Editing an antibody Fv against a Gluconobacter helix-turn-helix protein

A phenylalanine in a loop between helices is the most distinctive residue of this site, an aromatic ring amid small, aliphatic and charged side chains. It belongs to the target, an HTH cro/C1-type domain-containing protein from Gluconobacter, and the sequence used may be just one domain of that protein. All structures and outcomes here come from computation, with interfaces judged by a score and nothing measured at the bench.

The target sequence: MPNLTKIIARNVKALRLERDLTISIFAAKAFLSEELVSEIEEGIHRPTPEELLQISEAFQISPSRLLSDH

The starting Fv: VH: QVQLVQSGGGVVQPRRSLRLSCAASGFTFSDYYMHWVRQAPGKGLEWVAVIGFLGITKYYADSVKGRFTVSRDNSKNTLYLQMNSLRAEDTSVYYCARLIIALVTPTSASLYFDTWGQGTLVTVSS VL: QPVLTQPPSASGSPGQRVTISCSGSSSLVERNYINWYQQLPGTAPKLLIYSNNKRPSGVPDRFSGSKSGTSASLAISGLQSEDEAVYYCAAPDPNRRGHFVFGGGTKLTVL

The two are predicted to dock like this:
Amino acid sequence: MPNLTKIIARNVKALRLERDLTISIFAAKAFLSEELVSEIEEGIHRPTPEELLQISEAFQISPSRLLSDH
Amino acid sequence: QVQLVQSGGGVVQPRRSLRLSCAASGFTFSDYYMHWVRQAPGKGLEWVAVIGFLGITKYYADSVKGRFTVSRDNSKNTLYLQMNSLRAEDTSVYYCARLIIALVTPTSASLYFDTWGQGTLVTVSS
Amino acid sequence: QPVLTQPPSASGSPGQRVTISCSGSSSLVERNYINWYQQLPGTAPKLLIYSNNKRPSGVPDRFSGSKSGTSASLAISGLQSEDEAVYYCAAPDPNRRGHFVFGGGTKLTVL
């Protein structure tokens, strides 16, 4: 059983760093708090479906990319 | 160079519909969140709606939620506001505005409207 | 509903310095960035000050912004007749995603 919270955490952090985004800029682009983004990237908070859509839109990618092990 | 040119206003009866357009030029439209702000005659500015880059994330002021729909067509560089079930209190000049998200410190960002459309008057009267 | 409070009016004579206040809660003002917009009669708002105290290109340096605690201030030095306008402070709503709060506006009269 894949740990989806950890998969999302790794993908969000990797995508953010690929784009040279700070947590504060990314949080603003995603309509999320900096604290929530940190918790997501640490694997403490599993994003809700709404939060996944906001994150995918901020990265301008498909939501499925956030859920993928690849 | 950055421009927002609005159209689609007019006089309309209560409970009718109207669609406003805001055409963007001079920048990569799909890289920016877009907002609607309105101003009733003789009154202050009231925030109305926001739309994200791909038209997925949308938020509305309580006064318009369920009646207004914001949308965008990135292939046409155009922002829209669909206004249904119009009421007298919706009478306003409607402005579109481009949101800037700017880094202030390594751990903080500020959000502001750097460019506004010229405004479109909507009058709702019987 | 969070509120930014401004005096409804202000006045000054040509050449004088005028300040316009903007106050609110700690989360709305102290822990946030305040922007100022100028609205000349019959025109769209124009960005005047962003990030508390920064001027966009084309805004004269006689316009300045500051913030202390729960109060922000717009100062206009060397007041000119064309400064007669309504001035709005604004900030993102700290509790509602994507929302913005505008002050009620201050109508500046040049005497």
């Amino acid at each position: 059983m894949p740990n989806l919270t950890k998969i999302i955490a790794r993908n969000v952090k990797a995508l953010r760093l690929e784009r040279d985004l700070t947590i504060s800029i990314f949080a603003a682009k995603a309509f999320l708090s900096e604290e929530l983004v940190s918790e997501i990237e640490e694997g403490i908070h599993r994003p809700t479906p709404e939060e996944l859509l906001q994150i995918s839109e901020a990265f301008q990618i498909s939501p499925s990319r956030l859920l993928s092990d690849h | 160079q950055v421009q927002l040119v609005q159209s689609g206003g007019g006089v309309v009866q209560p409970r009718r519909s109207l669609r406003l357009s805001c055409a963007a030029s001079g920048f990569t439209f799909s890289d920016y969140y877009m907002h609607w702000v309105r101003q009733a005659p003789g009154k202050g500015l009231e925030w109305v709606a926001v739309i994200g880059f791909l038209g997925i994330t949308k938020y509305y002021a309580d006064s318009v939620k369920g009646r207004f729909t914001v949308s965008r067509d990135n292939s046409k560089n155009t922002l829209y506001l669909q206004m249904n079930s119009l009421r007298a209190e919706d009478t306003s000049v409607y402005y579109c505005a481009r949101l800037i998200i700017a880094l202030v410190t390594p751990t903080s960002a500020s959000l502001y409207f750097d460019t506004w459309g010229q405004g479109t008057l909507v009058t709702v009267s019987s | 509903q969070p509120v930014l409070t401004q005096p409804p009016s202000a006045s000054g004579s040509p050449g004088q310095r005028v300040t316009i206040s903007c106050s609110g809660s700690s989360s709305l003002v102290e822990r946030n960035y305040i922007n100022w917009y100028q609205q000349l009669p019959g025109t769209a708002p124009k960005l005047l000050i962003y990030s508390n105290n920064k001027r966009p290109s084309g805004v004269p340096d006689r316009f300045s912004g500051s913030k202390s605690g729960t109060s922000a201030s717009l100062a206009i030095s060397g007041l000119q007749s064309e400064d007669e306008a309504v001035y709005y402070c604004a900030a993102p709503d700290p509790n509602r995603r994507g929302h913005f709060v505008f002050g009620g506006g201050t109508k500046l009269t040049v005497l």

Binder residues carry H: for the heavy chain or L: for the light chain, and target residues have no prefix. Numbering is sequential along each chain and follows no antibody scheme.

In the starting model, the phenylalanine, F31, is surrounded by H:Y33, H:V50, H:T57, H:Y59 and L:R97. CDR-H2 wraps around E57, hydrogen bonding to it through the backbone from H:L54 to H:T57. CDR-H3 lies along T22 and the helix bearing S24, I25, A28 and K29. Each variant is made from the running best, initially this design, and compared with it.

With L:R97->P, predicted affinity is essentially unchanged. The CDR-L3 arginine lies against F31, hydrogen bonds to the F31 backbone and to Q54, and forms a salt bridge with E51. Proline keeps only the contact with F31. Since so much polar chemistry can go without a penalty, those bonds probably add little net stability, as often happens where water competes for the same groups. The edit is not kept.

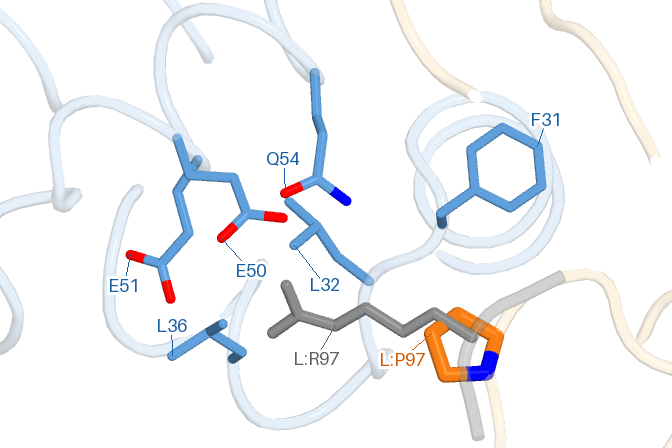
L:R97->P near F31, E51 and Q54, with the old side chain gray, the new one orange and target residues blue. Here and below, any dashes link polar atoms that lie close in one sampled model; the text follows the consensus of the predictions, so the two can differ.

The pair H:Y59->K/H:A109->L scores about level with the running best. In CDR-H2, lysine still meets F31 but lacks the tyrosine's hydrogen bonds to E50 and Q54. In CDR-H3, leucine adds I25 to the S24 contact that alanine makes. L:R97 also loses its bond to the F31 backbone. A gain may offset a loss, or both edits may be neutral, and neither is carried forward.

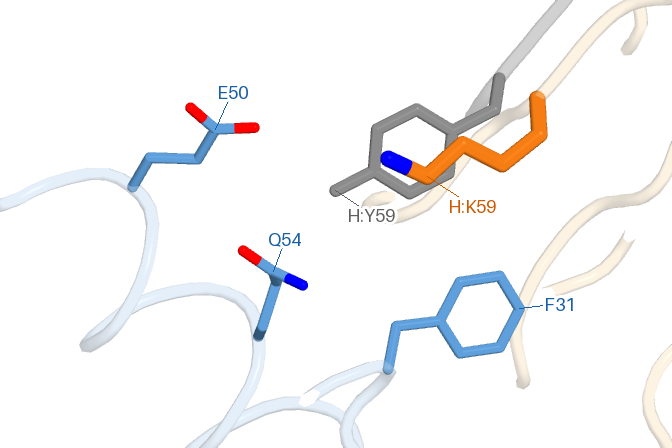
H:Y59->K with F31, E50 and Q54.

H:D31->E makes no real difference to the modelled interface. This CDR-H1 aspartate only grazes Q60, and glutamate does the same. An extra methylene with the same charge finds no new partner at the rim, and the starting design stays in place.

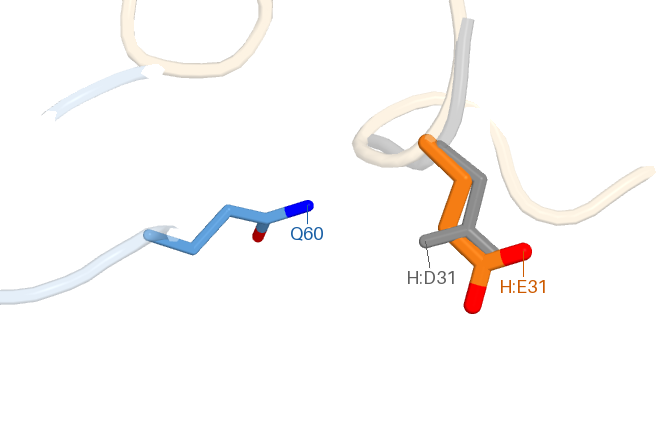
H:D31->E beside Q60.

Predicted affinity also holds steady with H:G55->S. The backbone at this CDR-H2 position hydrogen bonds to E57 with either residue, while H:V50 loses its contact with F31 in the variant. A main-chain bond can survive a change of side chain if the loop keeps its shape, as it seems to here. Glycine is retained.

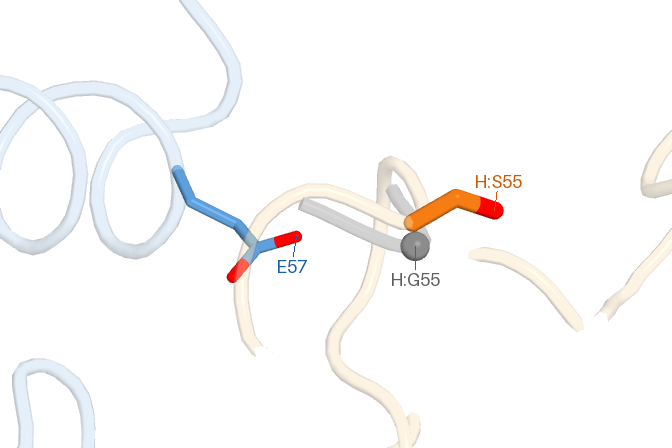
H:G55->S next to E57.

H:L103->R improves the modelled interface and becomes the running best. Both residues rest against T22 and I25 from CDR-H3, arginine having an aliphatic stem that can stand in for leucine. Elsewhere, H:A109 gains contact with I25 and L:R97 with L32. A charged tip may suit this polar edge, near D20, better than leucine's methyl groups do, although the contacts at the edited position do not themselves explain the gain.

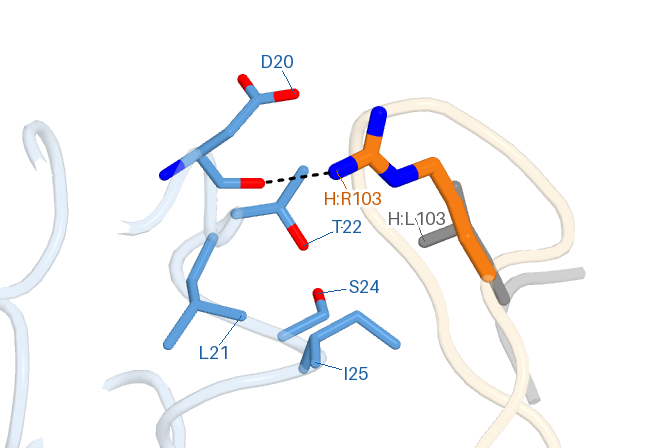
H:L103->R with D20, L21, T22, S24 and I25.

Combining H:L54->F/H:T107->S leaves predicted affinity about where it is. Phenylalanine preserves the leucine's backbone bond and side-chain contact with E57, and extends to Q60. At H:107 in CDR-H3, threonine and serine alike only skim S24 and E34. The added contact brings no net benefit in this pair, which is set aside.

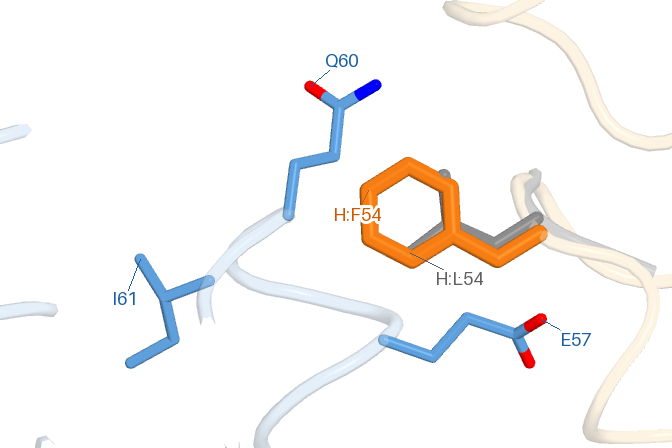
H:L54->F with E57, Q60 and I61.

By the score, H:P106->L is neither superior nor inferior. Either residue makes only glancing contact with T22, and L:R97 slips away from L32 in the variant. This part of CDR-H3 apparently does not depend on proline's rigidity and offers leucine little to cover. Proline stays.

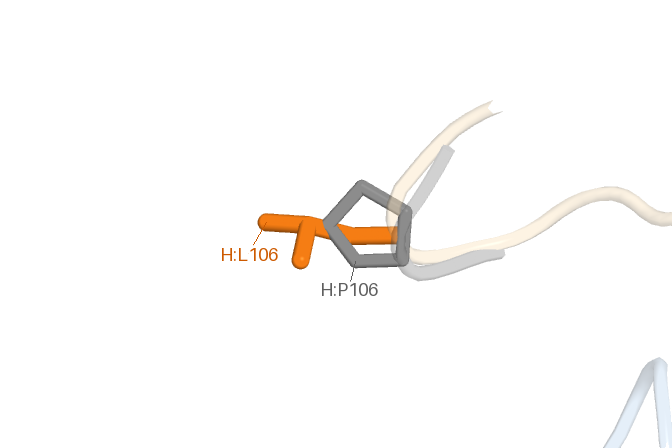
H:P106->L, with no target residue close enough to be drawn.

The modelled interface deteriorates sharply with H:G52->F. The glycine hardly contacts E57, but it sits just ahead of the CDR-H2 stretch that grips that residue. With phenylalanine, the complex cannot be modelled reliably, so there are no new contacts to read. A plausible inference is that the ring has no room where the loop approaches the target.

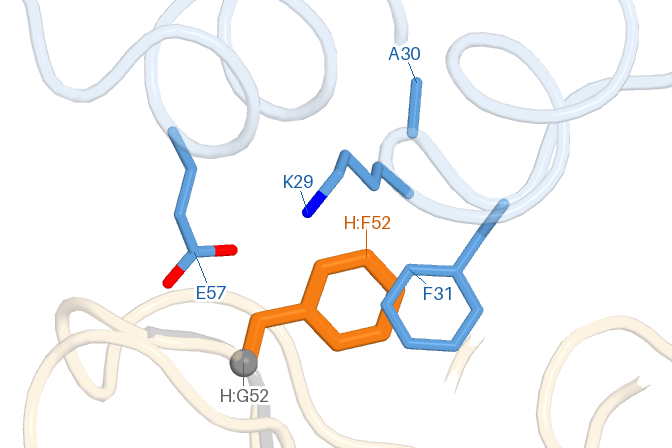
H:G52->F laid onto the earlier design's pose, with K29, A30, F31 and E57.

H:G52->N is expected to reduce affinity greatly as well. Asparagine is smaller and polar, yet it too replaces glycine's slight contact with E57 with an uncertain binding arrangement. The trouble therefore seems to go beyond aromatic bulk. Space may be very tight, or the loop may need a backbone conformation that glycine adopts most easily.

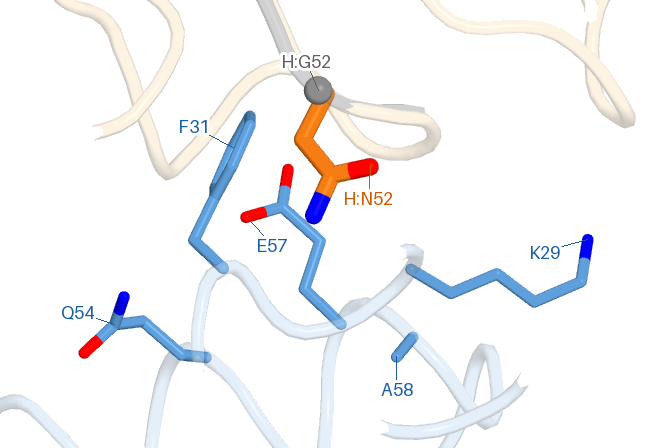
H:G52->N among K29, F31, Q54, E57 and A58.

For H:L111->E/H:F113->L, predicted affinity is much lower. Both positions lie late in CDR-H3. H:111 only brushes A28 before and after, and H:113 has no lasting target contact as either residue. The changes appear elsewhere: H:R103 loses T22, and L:R97 loses L32 while gaining a hydrogen bond to Q54. Introducing a charge and shrinking an aromatic residue may disturb the loop's support, but the blame cannot be assigned to either edit. Both are dropped.

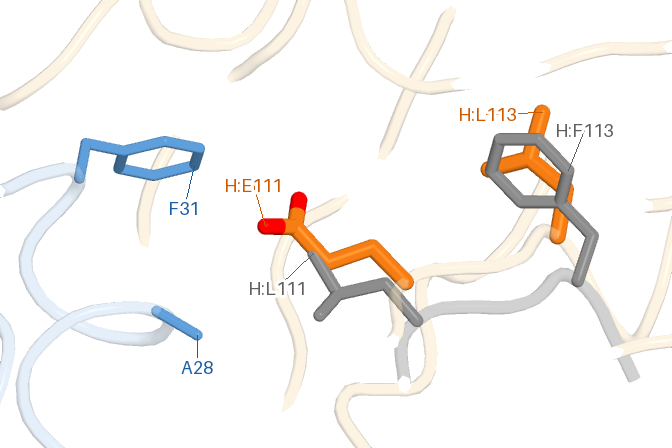
H:L111->E/H:F113->L with A28 and F31.

H:R103->S/H:S108->T is inferior by the score. Serine at H:103 still meets I25 but no longer reaches T22. Threonine at H:108 loses the backbone hydrogen bond to S24 and stays only loosely near S24 and E34. H:F53 gains contact with K29, evidently without making up the difference. Each edit loosens the modelled hold of CDR-H3, so either could contribute, and the running best stands.

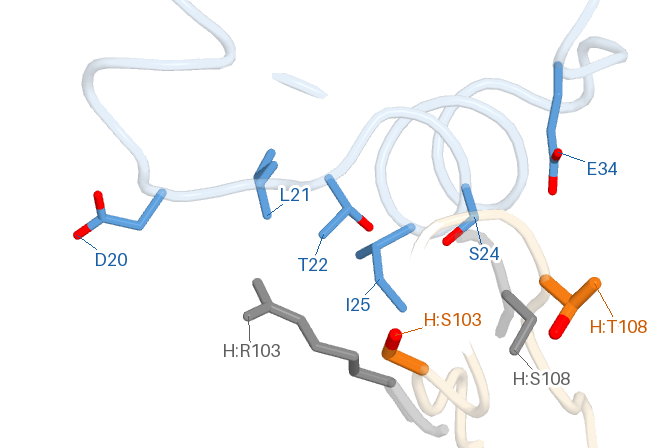
H:R103->S/H:S108->T with D20, T22, S24, I25 and E34.

With H:G52->Y, the design is far inferior by the score. Where glycine sits lightly beside E57, tyrosine yields no trustworthy model of the complex. Phenylalanine, asparagine and tyrosine differ in size and polarity but share this outcome, which suggests that the position is best left without a side chain.

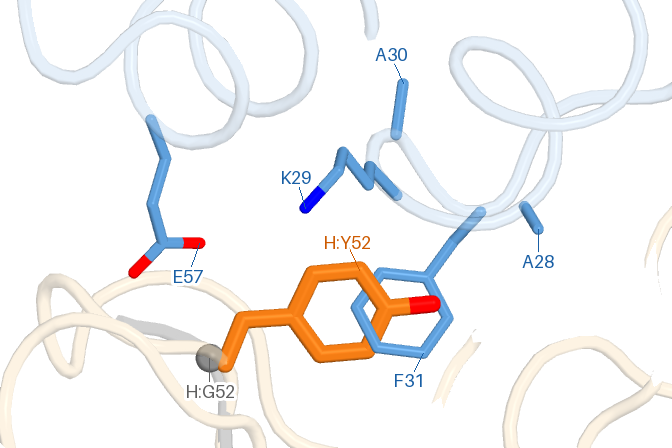
H:G52->Y laid onto the earlier design's pose, with A28, K29, A30, F31 and E57.

H:D31->S/H:Y59->R is expected to enhance affinity, and both edits join the running best. Serine gives up the aspartate's marginal contact with Q60. The tyrosine, which by this stage contacts only F31, gives way to an arginine that meets F31 and hydrogen bonds to Q54. H:T57 gains contact with Q54, and L:R97 gains S33 while losing its bond to the F31 backbone. Both edits make the binder more positive opposite a surface carrying E50 and E57, which may help, but this variant alone cannot divide the credit.

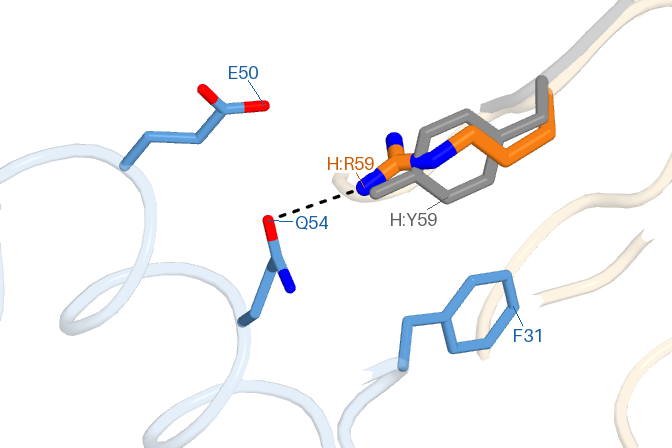
H:Y59->R with F31, E50 and Q54.

Under the reversal H:R59->Y, the modelled interface deteriorates. Because H:S31 remains, this isolates a benefit from the arginine, which is kept. Both side chains contact F31 and hydrogen bond to Q54 here, so those contacts do not account for the difference. Attraction to nearby E50 is a reasonable guess. Lysine brought no gain in its earlier pairing, however, so the reach and hydrogen-bonding geometry of the guanidinium group may matter as well as its charge.

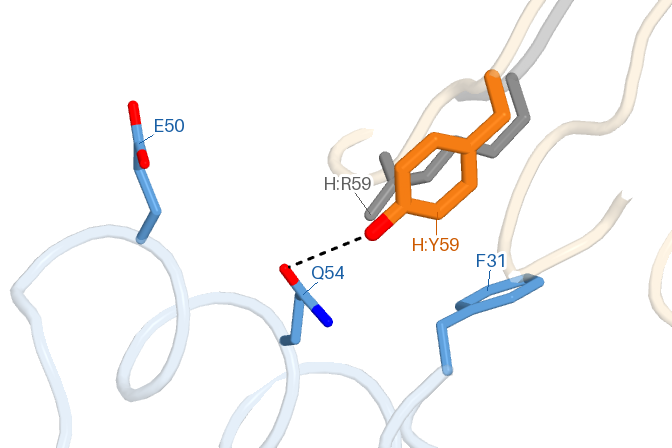
H:R59->Y with F31, E50 and Q54.

On its own, H:L54->F lowers predicted affinity by a wide margin. As before, the ring keeps the E57 interactions and adds Q60. H:S30 gains a backbone hydrogen bond to Q60 and H:I56 meets L53, but H:A109 loses both S24 and I25. The Fv may be shifting toward its CDR-H2 side at the expense of CDR-H3. The same edit was tolerated alongside H:T107->S in an earlier background, so its cost seems to depend on context. Leucine is retained.

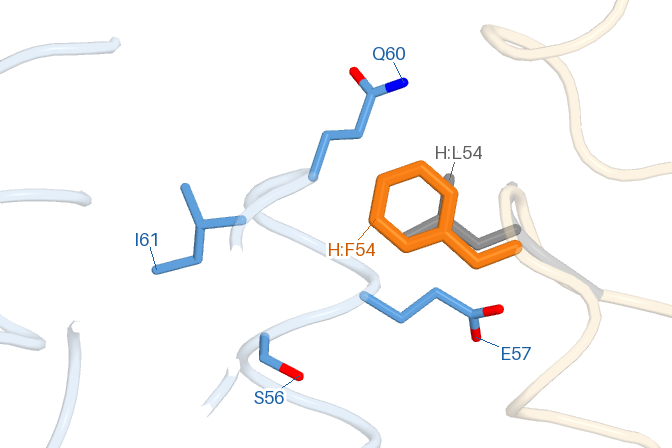
H:L54->F with S56, E57, Q60 and I61.

H:Y33->Q improves the modelled interface greatly and gives a new running best. The CDR-H1 tyrosine lies against K29 and F31 and hydrogen bonds to the K29 backbone. Glutamine keeps the F31 contact and bonds to the backbones of both A28 and K29. Its amide can donate through both of its hydrogens, which suits the free carbonyls at the end of a helix. The slimmer side chain may also let its neighbours settle closer: H:F53 gains K29, H:L54 gains Q60 and H:S30 forms a backbone bond to Q60, although H:R59 leaves F31.

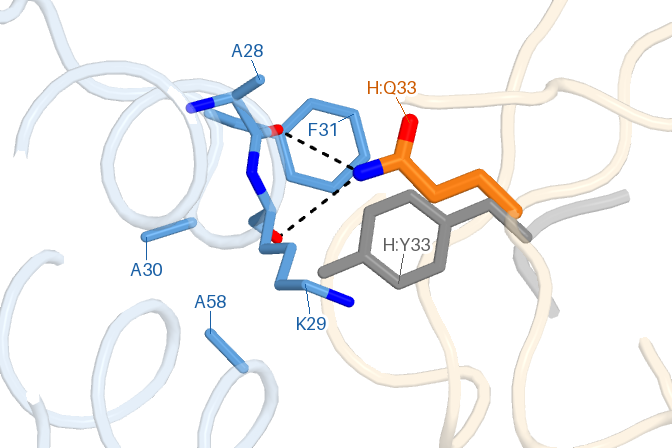
H:Y33->Q with A28, K29, A30, F31 and A58.

Predicted affinity is about the same after H:R103->Y. In the running best, the arginine now hydrogen bonds to the D20 backbone as well as covering T22 and I25, whereas tyrosine retains only T22. Neither the D20 bond nor a positive charge therefore looks essential. A long side chain with a polar end may be what the position favors, which would fit the weaker showing of leucine and of the serine-containing pair. Arginine stays.

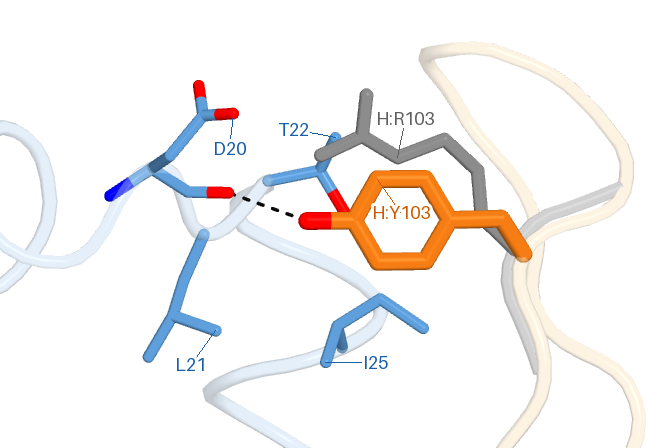
H:R103->Y with D20, L21, T22 and I25.

H:S108->H has no clear effect on the modelled interface and is not adopted. The serine's backbone hydrogen bond to S24 disappears, leaving histidine only faintly in contact with that residue. The bond thus seems dispensable. That points toward H:R103->S as the costlier half of the earlier pair, though threonine at H:108 is never tested alone.

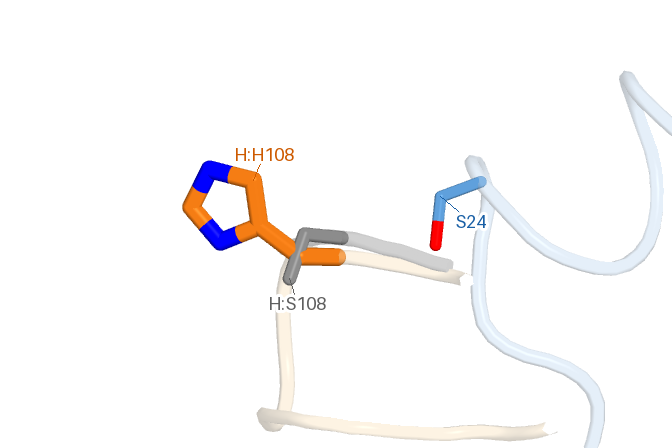
H:S108->H beside S24.

The best design overall carries H:D31->S/H:Y33->Q/H:Y59->R/H:L103->R. It is far superior to the start by the score, and its interface is predicted with confidence.

Its sequence: VH: QVQLVQSGGGVVQPRRSLRLSCAASGFTFSSYQMHWVRQAPGKGLEWVAVIGFLGITKRYADSVKGRFTVSRDNSKNTLYLQMNSLRAEDTSVYYCARLIIARVTPTSASLYFDTWGQGTLVTVSS VL: QPVLTQPPSASGSPGQRVTISCSGSSSLVERNYINWYQQLPGTAPKLLIYSNNKRPSGVPDRFSGSKSGTSASLAISGLQSEDEAVYYCAAPDPNRRGHFVFGGGTKLTVL

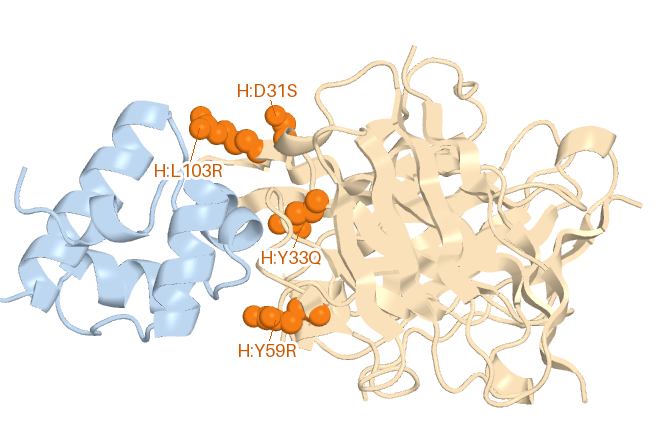
The whole final complex, with the target pale blue, the binder pale orange and side chains that differ from the start shown as orange spheres.

The predictions favor a binder that encloses F31, grips E57 and lays a loop along the S24 to K29 helix. Around F31, they favor glutamine at H:33, bonding to the A28 and K29 backbone, while H:V50, H:T57 and L:R97 supply further contact with the ring. Arginine is preferred at H:59, where the final model shows a salt bridge with E50 and a hydrogen bond to Q54. E57 is held largely by the CDR-H2 backbone, with glycine at H:52, the H:F53 ring against K29, A58 and Q60, and leucine the safer choice at H:54. Along the helix, H:I101, H:A109 and H:L111 provide nonpolar cover for I25 and A28, and H:103 does best with a long, polar-tipped residue such as arginine or tyrosine reaching T22.

The models argue against adding a side chain at H:52, enlarging H:54 to phenylalanine, or making the paired edits H:L111->E/H:F113->L and H:R103->S/H:S108->T. They tolerate the single edits tried at H:31, H:55, H:106, H:108 and L:97, but predict little gain from them.